# Minibinder design against a Bacteroidia DUF721 protein

The target is a DUF721 domain-containing protein from Bacteroidia, or possibly one domain of it.

Target sequence: MAGTNERKLGDLIKEFIRNHRLEDKITETRIMSSWEKVMGSSIALYTDHISIRKRTLIVKLRSSVLRNELHYAKKKIIRMINEELGTEAIDEVDFR

Starting 91-residue minibinder: DIYANLLNNKSSMTVLVYVALMASEQGDTDDQILNKLKKFFQKYKGKIKLSDLKIFLSILQGMYKKATDPDMRKAFRRLMSVIKDMIKELQ

Predicted structure:
């Protein structure tokens, strides 16, 4: 009874996404937001910019030492991000 | 601050829709979703663009005109009210 009114915004948001063709933009946002969750607050603190282009996660880091260290962990990072998302969302990560 | 980064790279409309979608997927009620949007706005309003909110409201108004289910129409009115308040605060 009361629950049908209390859960209509979820349906509204899904319809909004479909009608305004935001599916890809929402997927990109999920990928970008997973960075902090997977890597933790310490690494996120050194992240100046994060974006996605096609299937590449682009991460600008303000530390050259961290950039070099993460470069050698690319395959593991890709796996961790995709596991967090539950799908093969990215193929590459590019540290800048 | 991941939301600050998202707002730098995505339209404010896309990020607000994302915040609402995540809350819905966590099982939040309509009241909880609307409250999270209000709290998000208060925290990040310095990065939220007025023009994006106006576009969001315009799309919602168009969808509302086509909606027939009374419960869905109520949900549209509630969301539009929250977006209108955000617009008023930024003007």
């Amino acid at each position: 009874m009361a629950g049908t009114n209390e859960r209509k915004l979820g349906d509204l948001i899904k319809e909004f996404i479909r009608n305004h063709r935001l599916e890809d933009k929402i997927t990109e946002t999920r990928i970008m937001s997973s960075w902090e969750k997977v890597m933790g607050s310490s690494i996120a603190l050194y992240t100046d910019h994060i974006s996605i282009r096609k299937r590449t996660l682009i991460v600008k880091l303000r530390s050259s030492v961290l950039r070099n260290e993460l470069h050698y962990a690319k395959k593991k990072i890709i796996r961790m991000i995709n596991e967090e998302l539950g799908t093969e969302a990215i193929d590459e990560v590019d540290f800048r | 601050d991941i939301y600050a980064n998202l707002l730098n790279n995505k339209s404010s409309m896309t990020v607000l829709v994302y915040v609402a979608l995540m809350a819905s997927e966590q099982g939040d009620t309509d009241d909880q979703i609307l409250n999270k949007l209000k709290k998000f706005f208060q925290k990040y309003k310095g990065k939220i663009k007025l023009s994006d909110l106006k576009i969001f409201l315009s799309i919602l108004q168009g969808m509302y005109k086509k909606a027939t289910d009374p419960d869905m129409r109520k949900a549209f009115r509630r969301l539009m009210s929250v977006i209108k308040d955000m617009i008023k605060e930024l003007q």

The site is mostly helical, running roughly from target N5 to S33, with hydrophobic L9, L12, I13 and F16 among many charged residues. All structures and binding effects here are computed, not measured, and may be mistaken. Edits are made to the parent, the best binder so far.

## Round 1

Changing M to L at position 13, I to T at 33, F to Y at 76 and L to K at 79 is predicted to destabilize the complex severely. No reliable pose emerges. The original residues rest against target L9, L12 and F16, so added polarity, especially the lysine, may be to blame.

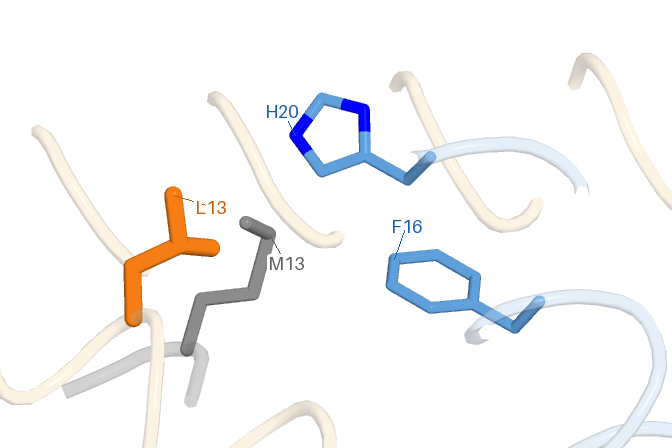
M to L at position 13, overlaid on the parent's pose near target F16 and H20, with the old side chain gray, the new orange and target residues blue. The close-ups each come from a single predicted structure, whose polar contacts are dashed; the text goes by what most predictions agree on, which may be fewer bonds.

## Round 2

With V to L at position 17, S to F at 24, I to L at 59 and F to Y at 76, predicted binding is stronger. Binder S24 only grazed target G10, whereas F24 lies against R7, G10 and K14. A ring plausibly suits the space over glycine, between long side chains. Binder L17 trades target I17 for I13 and keeps F16, while positions 59 and 76 keep their partners. The edits share the credit, and this design becomes the parent.

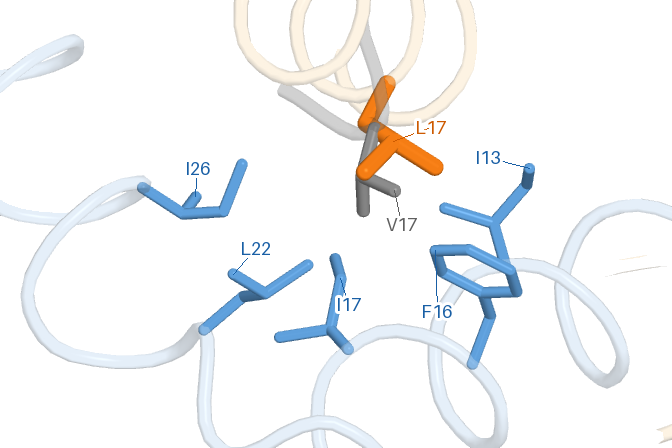
V to L at position 17, with target I13, F16 and I17.

## Round 3

The pairing of F to W at position 24 and Y to F at 76 is predicted to be neutral. Tryptophan covers target G10 and K14 but loses R7. Either ring at 76 meets target L12, suggesting the hydroxyl matters little. The parent stays.

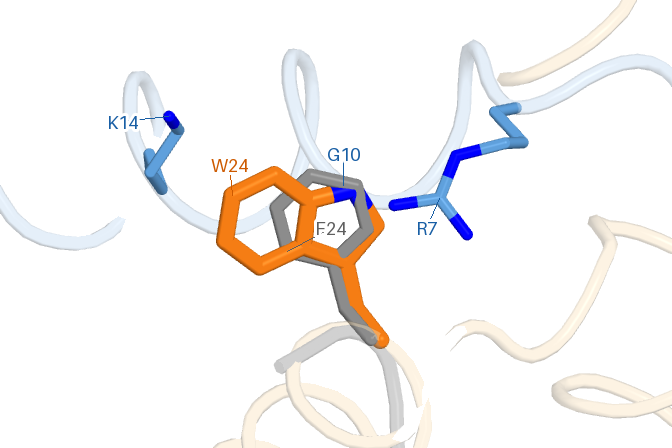
F to W at position 24, with target R7, G10 and K14.

## Round 4

A variant with L to E at position 21, I to H at 33, L to I at 34 and L to A at 60 is predicted to bind more weakly. Binder L21 and L60 pressed against target I13 and F16 respectively; their replacements hardly reach them. Positions 33 and 34 still meet target L9. Thinner hydrophobic cover is a likely cause, and the edits are dropped.

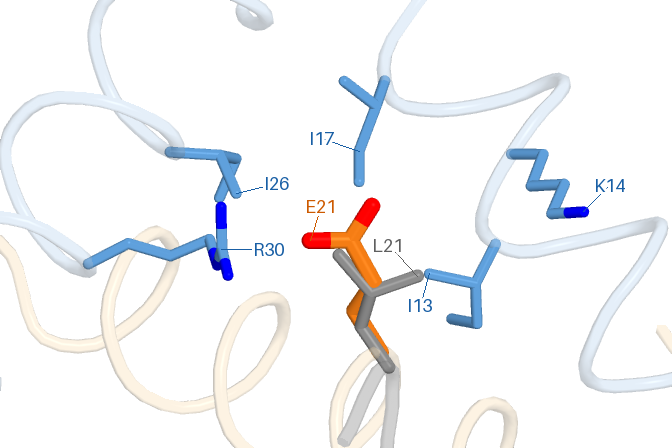
L to E at position 21, with target I13, I17 and I26.

## Round 5

Together, I to F at position 2, A to E at 20, D to Y at 30 and M to F at 63 are predicted to be strongly deleterious. The variant cannot be placed with confidence. In the parent, binder D30 hydrogen-bonds to the backbone of target K8 and L9, as aspartate often does at a helix's start. Tyrosine probably cannot copy this, and glutamate at 20 would put charge against target I13.

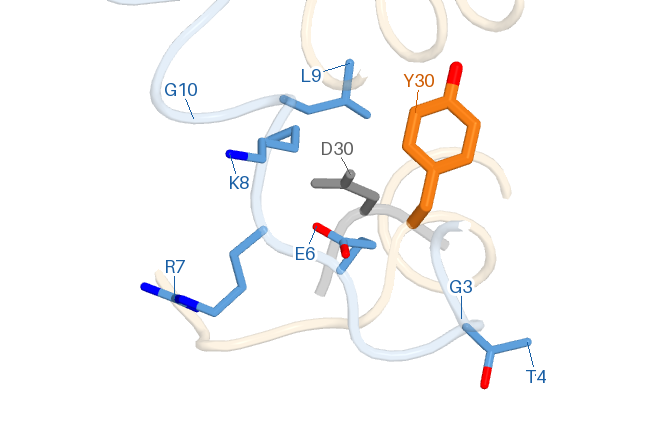
D to Y at position 30, overlaid on the parent's pose near target E6, R7, K8 and L9.

## Round 6

Changing T to I at position 14 and Y to F at 18 is predicted to stabilize the complex. Isoleucine keeps threonine's contact with target K25 and adds L22, a natural hydrophobic partner. Phenylalanine stays against target T29, R30 and S33 but gives up the hydrogen bond to S33. The added packing may explain the gain, though neither edit is tested alone. This is the new parent.

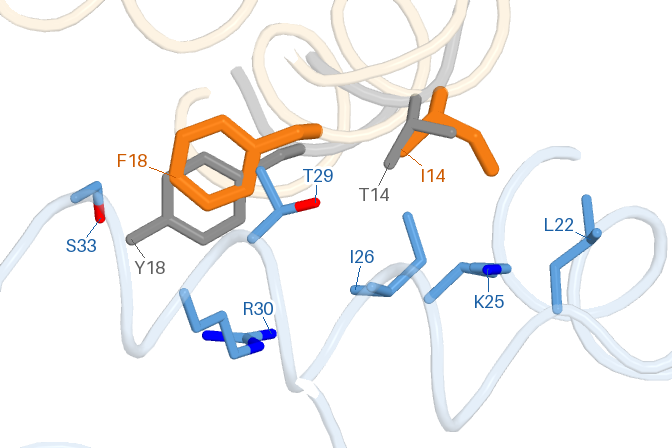
T to I at position 14 and Y to F at 18, with target L22, K25, T29, R30 and S33.

## Round 7

Predicted binding is far weaker with G to D at position 27 and K to M at 74. Binder G27 makes a backbone hydrogen bond to target R7; aspartate forms a salt bridge instead, and binder F24 loses R7. Position 74 has no lasting target contact either way. The loop may need glycine's flexibility, and the parent is retained.

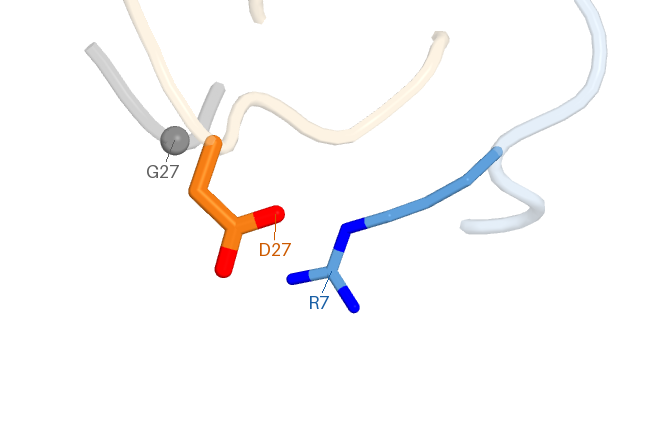
G to D at position 27, with target R7.

## Round 8

The design carrying L to A at position 6 and L to K at 79 is expected to be a much weaker binder. No dependable pose is found. Alanine would shorten a side chain resting on target T29 and M32. Binder L79 only brushes target L9, L12 and I13, but a charge there could disturb the interface or the binder's own core.

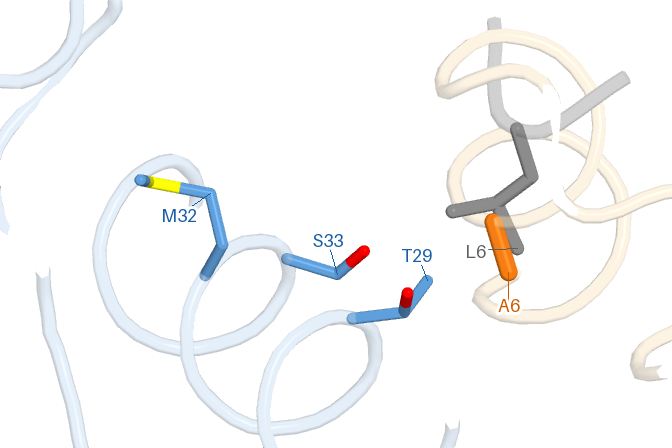
L to A at position 6, with target T29, M32 and S33.

## Round 9

Changing L to A at position 17 and D to S at 69 leaves predicted binding about the same. Alanine loses target F16 and only skims I13, while serine loses a marginal contact with target K8. The contacts do not explain why the lost packing costs so little. The parent stays.

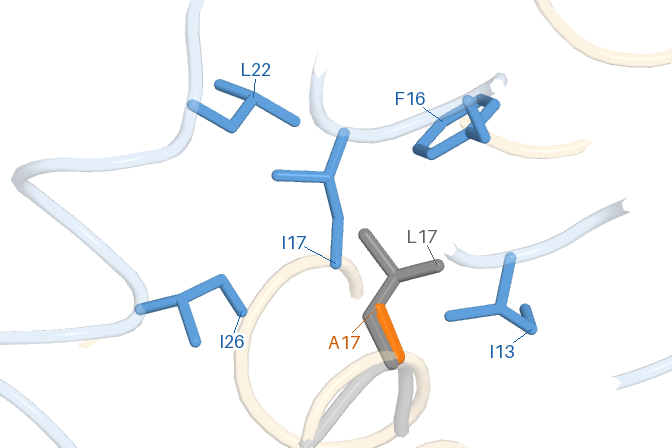
L to A at position 17, with target I13 and F16.

## Round 10

With L to Y at position 6, L to M at 21, M to F at 63 and L to V at 79, the design is predicted to bind far more weakly. Binder Y6 gains a hydrogen bond to the backbone of target S33, but nearby binder I2 and N9 lose their contacts. Binder F63 loses target F16, while M21 keeps I13 and V79 meets L9. The rigid rings may fit poorly, and nothing is kept.

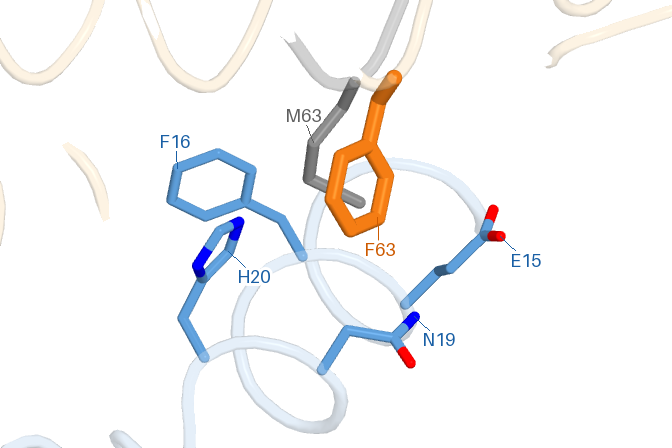
M to F at position 63, with target E15, F16, N19 and H20.

## Round 11

Swapping M to L at position 22 and L to M at 60 is predicted to be neutral. Position 22 loosens its contact with target R30, while methionine at 60 still covers target F16, apparently serving as well as leucine. The parent is unchanged.

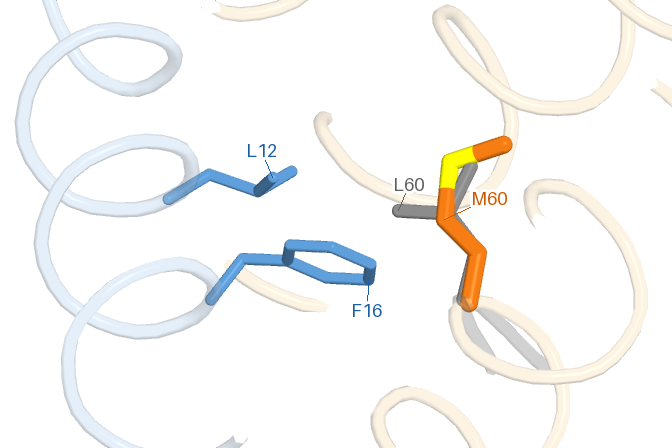
L to M at position 60, with target L12 and F16.

## Round 12

Predicted binding changes little with F to M at position 24 and E to M at 25. Binder M24 keeps target G10 and K14 but not R7. Binder M25 lies along target R30 in place of a salt bridge, so that charge pair seems dispensable. Neither edit is adopted.

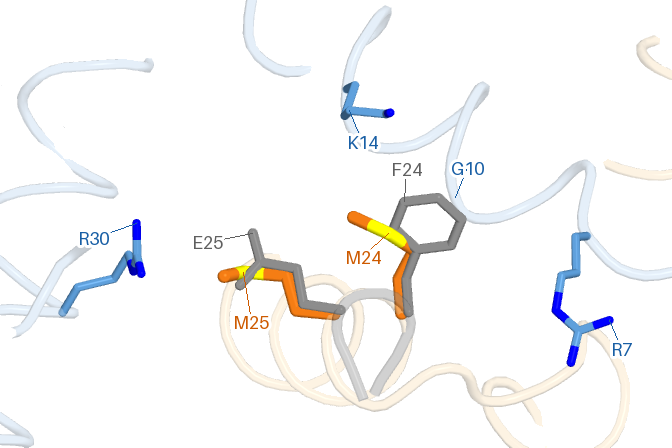
F to M at position 24 and E to M at 25, with target R7, G10, K14 and R30.

## Round 13

The combination of D to M at position 69 and M to H at 72 is expected to bind about as well as the parent. Binder M72 spans target K8, D11 and L12, whereas histidine only grazes L12, and position 69 leaves K8. A new salt bridge from binder D71 to target K8 may compensate. The parent stands.

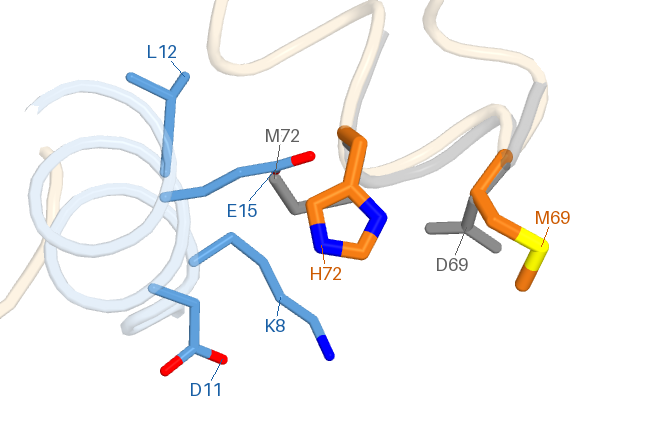
D to M at position 69 and M to H at 72, with target K8, D11 and L12.

## Round 14

Changing L to V at position 17, F to Y at 18, F to Y at 24 and Y to H at 76 is predicted to be neutral. Binder Y18 restores the hydrogen bond to target S33 without evident net benefit. Valine shifts from target I13 toward I17 and I26, keeping F16. The rings at 24 and 76 hold their partners, which may explain the tolerance. The parent stays.

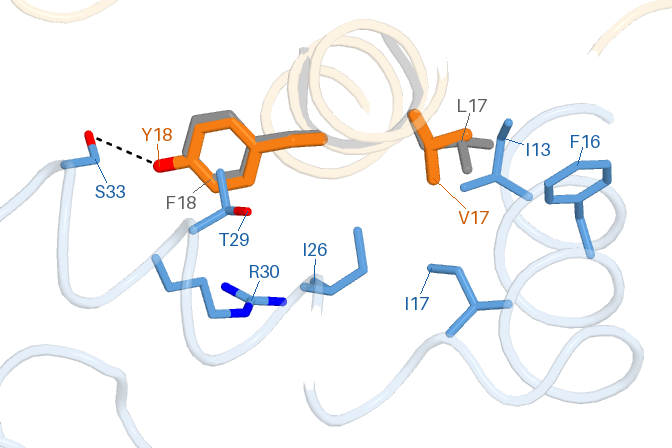
L to V at position 17 and F to Y at 18, with target I13, F16, I17, R30 and S33.

## Round 15

A large drop in predicted binding follows I to V at position 2, G to L at 27, A to S at 75 and L to M at 79. Binder V2 keeps target S33, L27 keeps the backbone bond to R7, and positions 75 and 79 now lean on L9. Elsewhere, binder M13, L17 and F24 lose target F16, I13 and R7 respectively. Strain from replacing the loop glycine is one possible cause, and the edits are discarded.

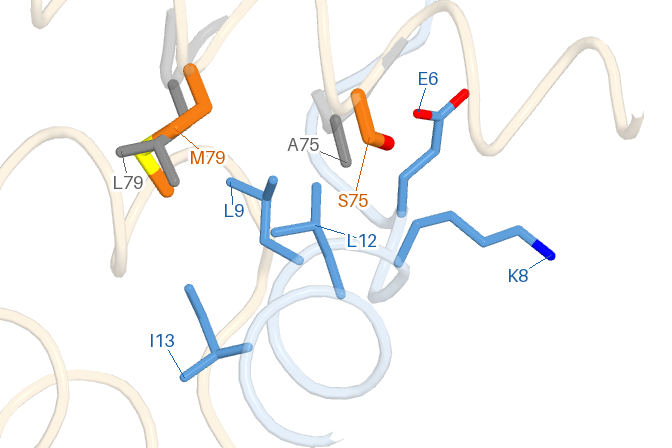
A to S at position 75 and L to M at 79, with target K8, L9, L12 and I13.

## Round 16

Making F to L at position 24, D to E at 30, L to Q at 59 and D to Y at 69 is predicted to be deleterious. Binder E30 touches target L9 but loses aspartate's hydrogen bonds, perhaps because it is too long. Binder L24 reaches only target G10, Q59 keeps F16 and H20, and Y69 makes no persistent contact. The parent is retained.

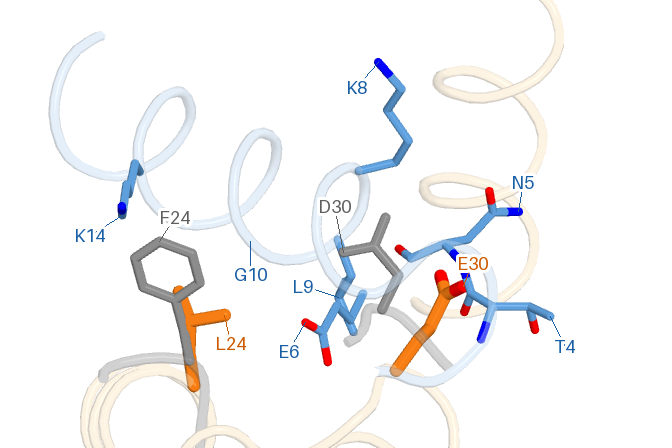
D to E at position 30 and F to L at 24, with target E6, K8, L9, G10 and K14.

## The resulting design

The best design comes from round 6 and carries I14, L17, F18, F24, L59 and Y76. It has a confidently modelled interface and is predicted to bind more tightly than the start.

Final sequence: DIYANLLNNKSSMIVLLFVALMAFEQGDTDDQILNKLKKFFQKYKGKIKLSDLKIFLSLLQGMYKKATDPDMRKAYRRLMSVIKDMIKELQ

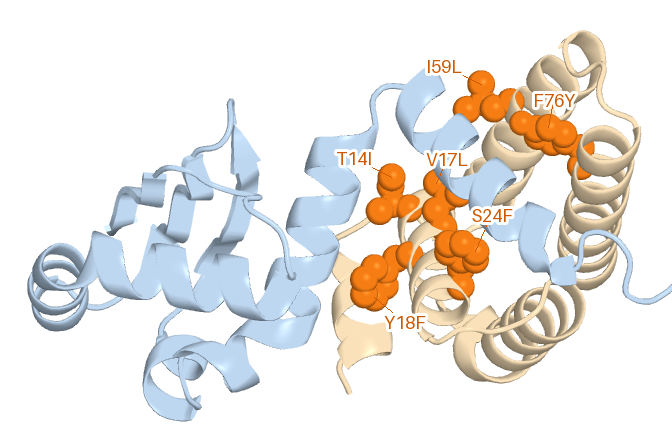
The final complex, target pale blue and binder pale orange, with side chains that differ from the start as orange spheres.

## What this target wants

The predictions favor hydrophobic cover along the target's helices: binder I33 and L34 on target L9, a ring at 76 on L12, A20 and L21 on I13, and F56, L59, M63 and leucine or methionine at 60 on F16. Further along, they favor binder I14 on target L22, a ring at 18 on T29, R30 and S33, and L6 on M32. Position 24 appears to suit an aromatic or methionine reaching target G10 and K14.

The main polar anchor appears to be binder D30 on the backbone of target K8 and L9, supported by the G27 loop. Positions 17, 22, 25, 69 and 72 look tolerant.

The predictions disfavor replacing binder G27, D30 or L79, placing charge against the hydrophobic patch, and trading packing for an extra hydrogen bond. These lessons are inferences, since every round combines edits.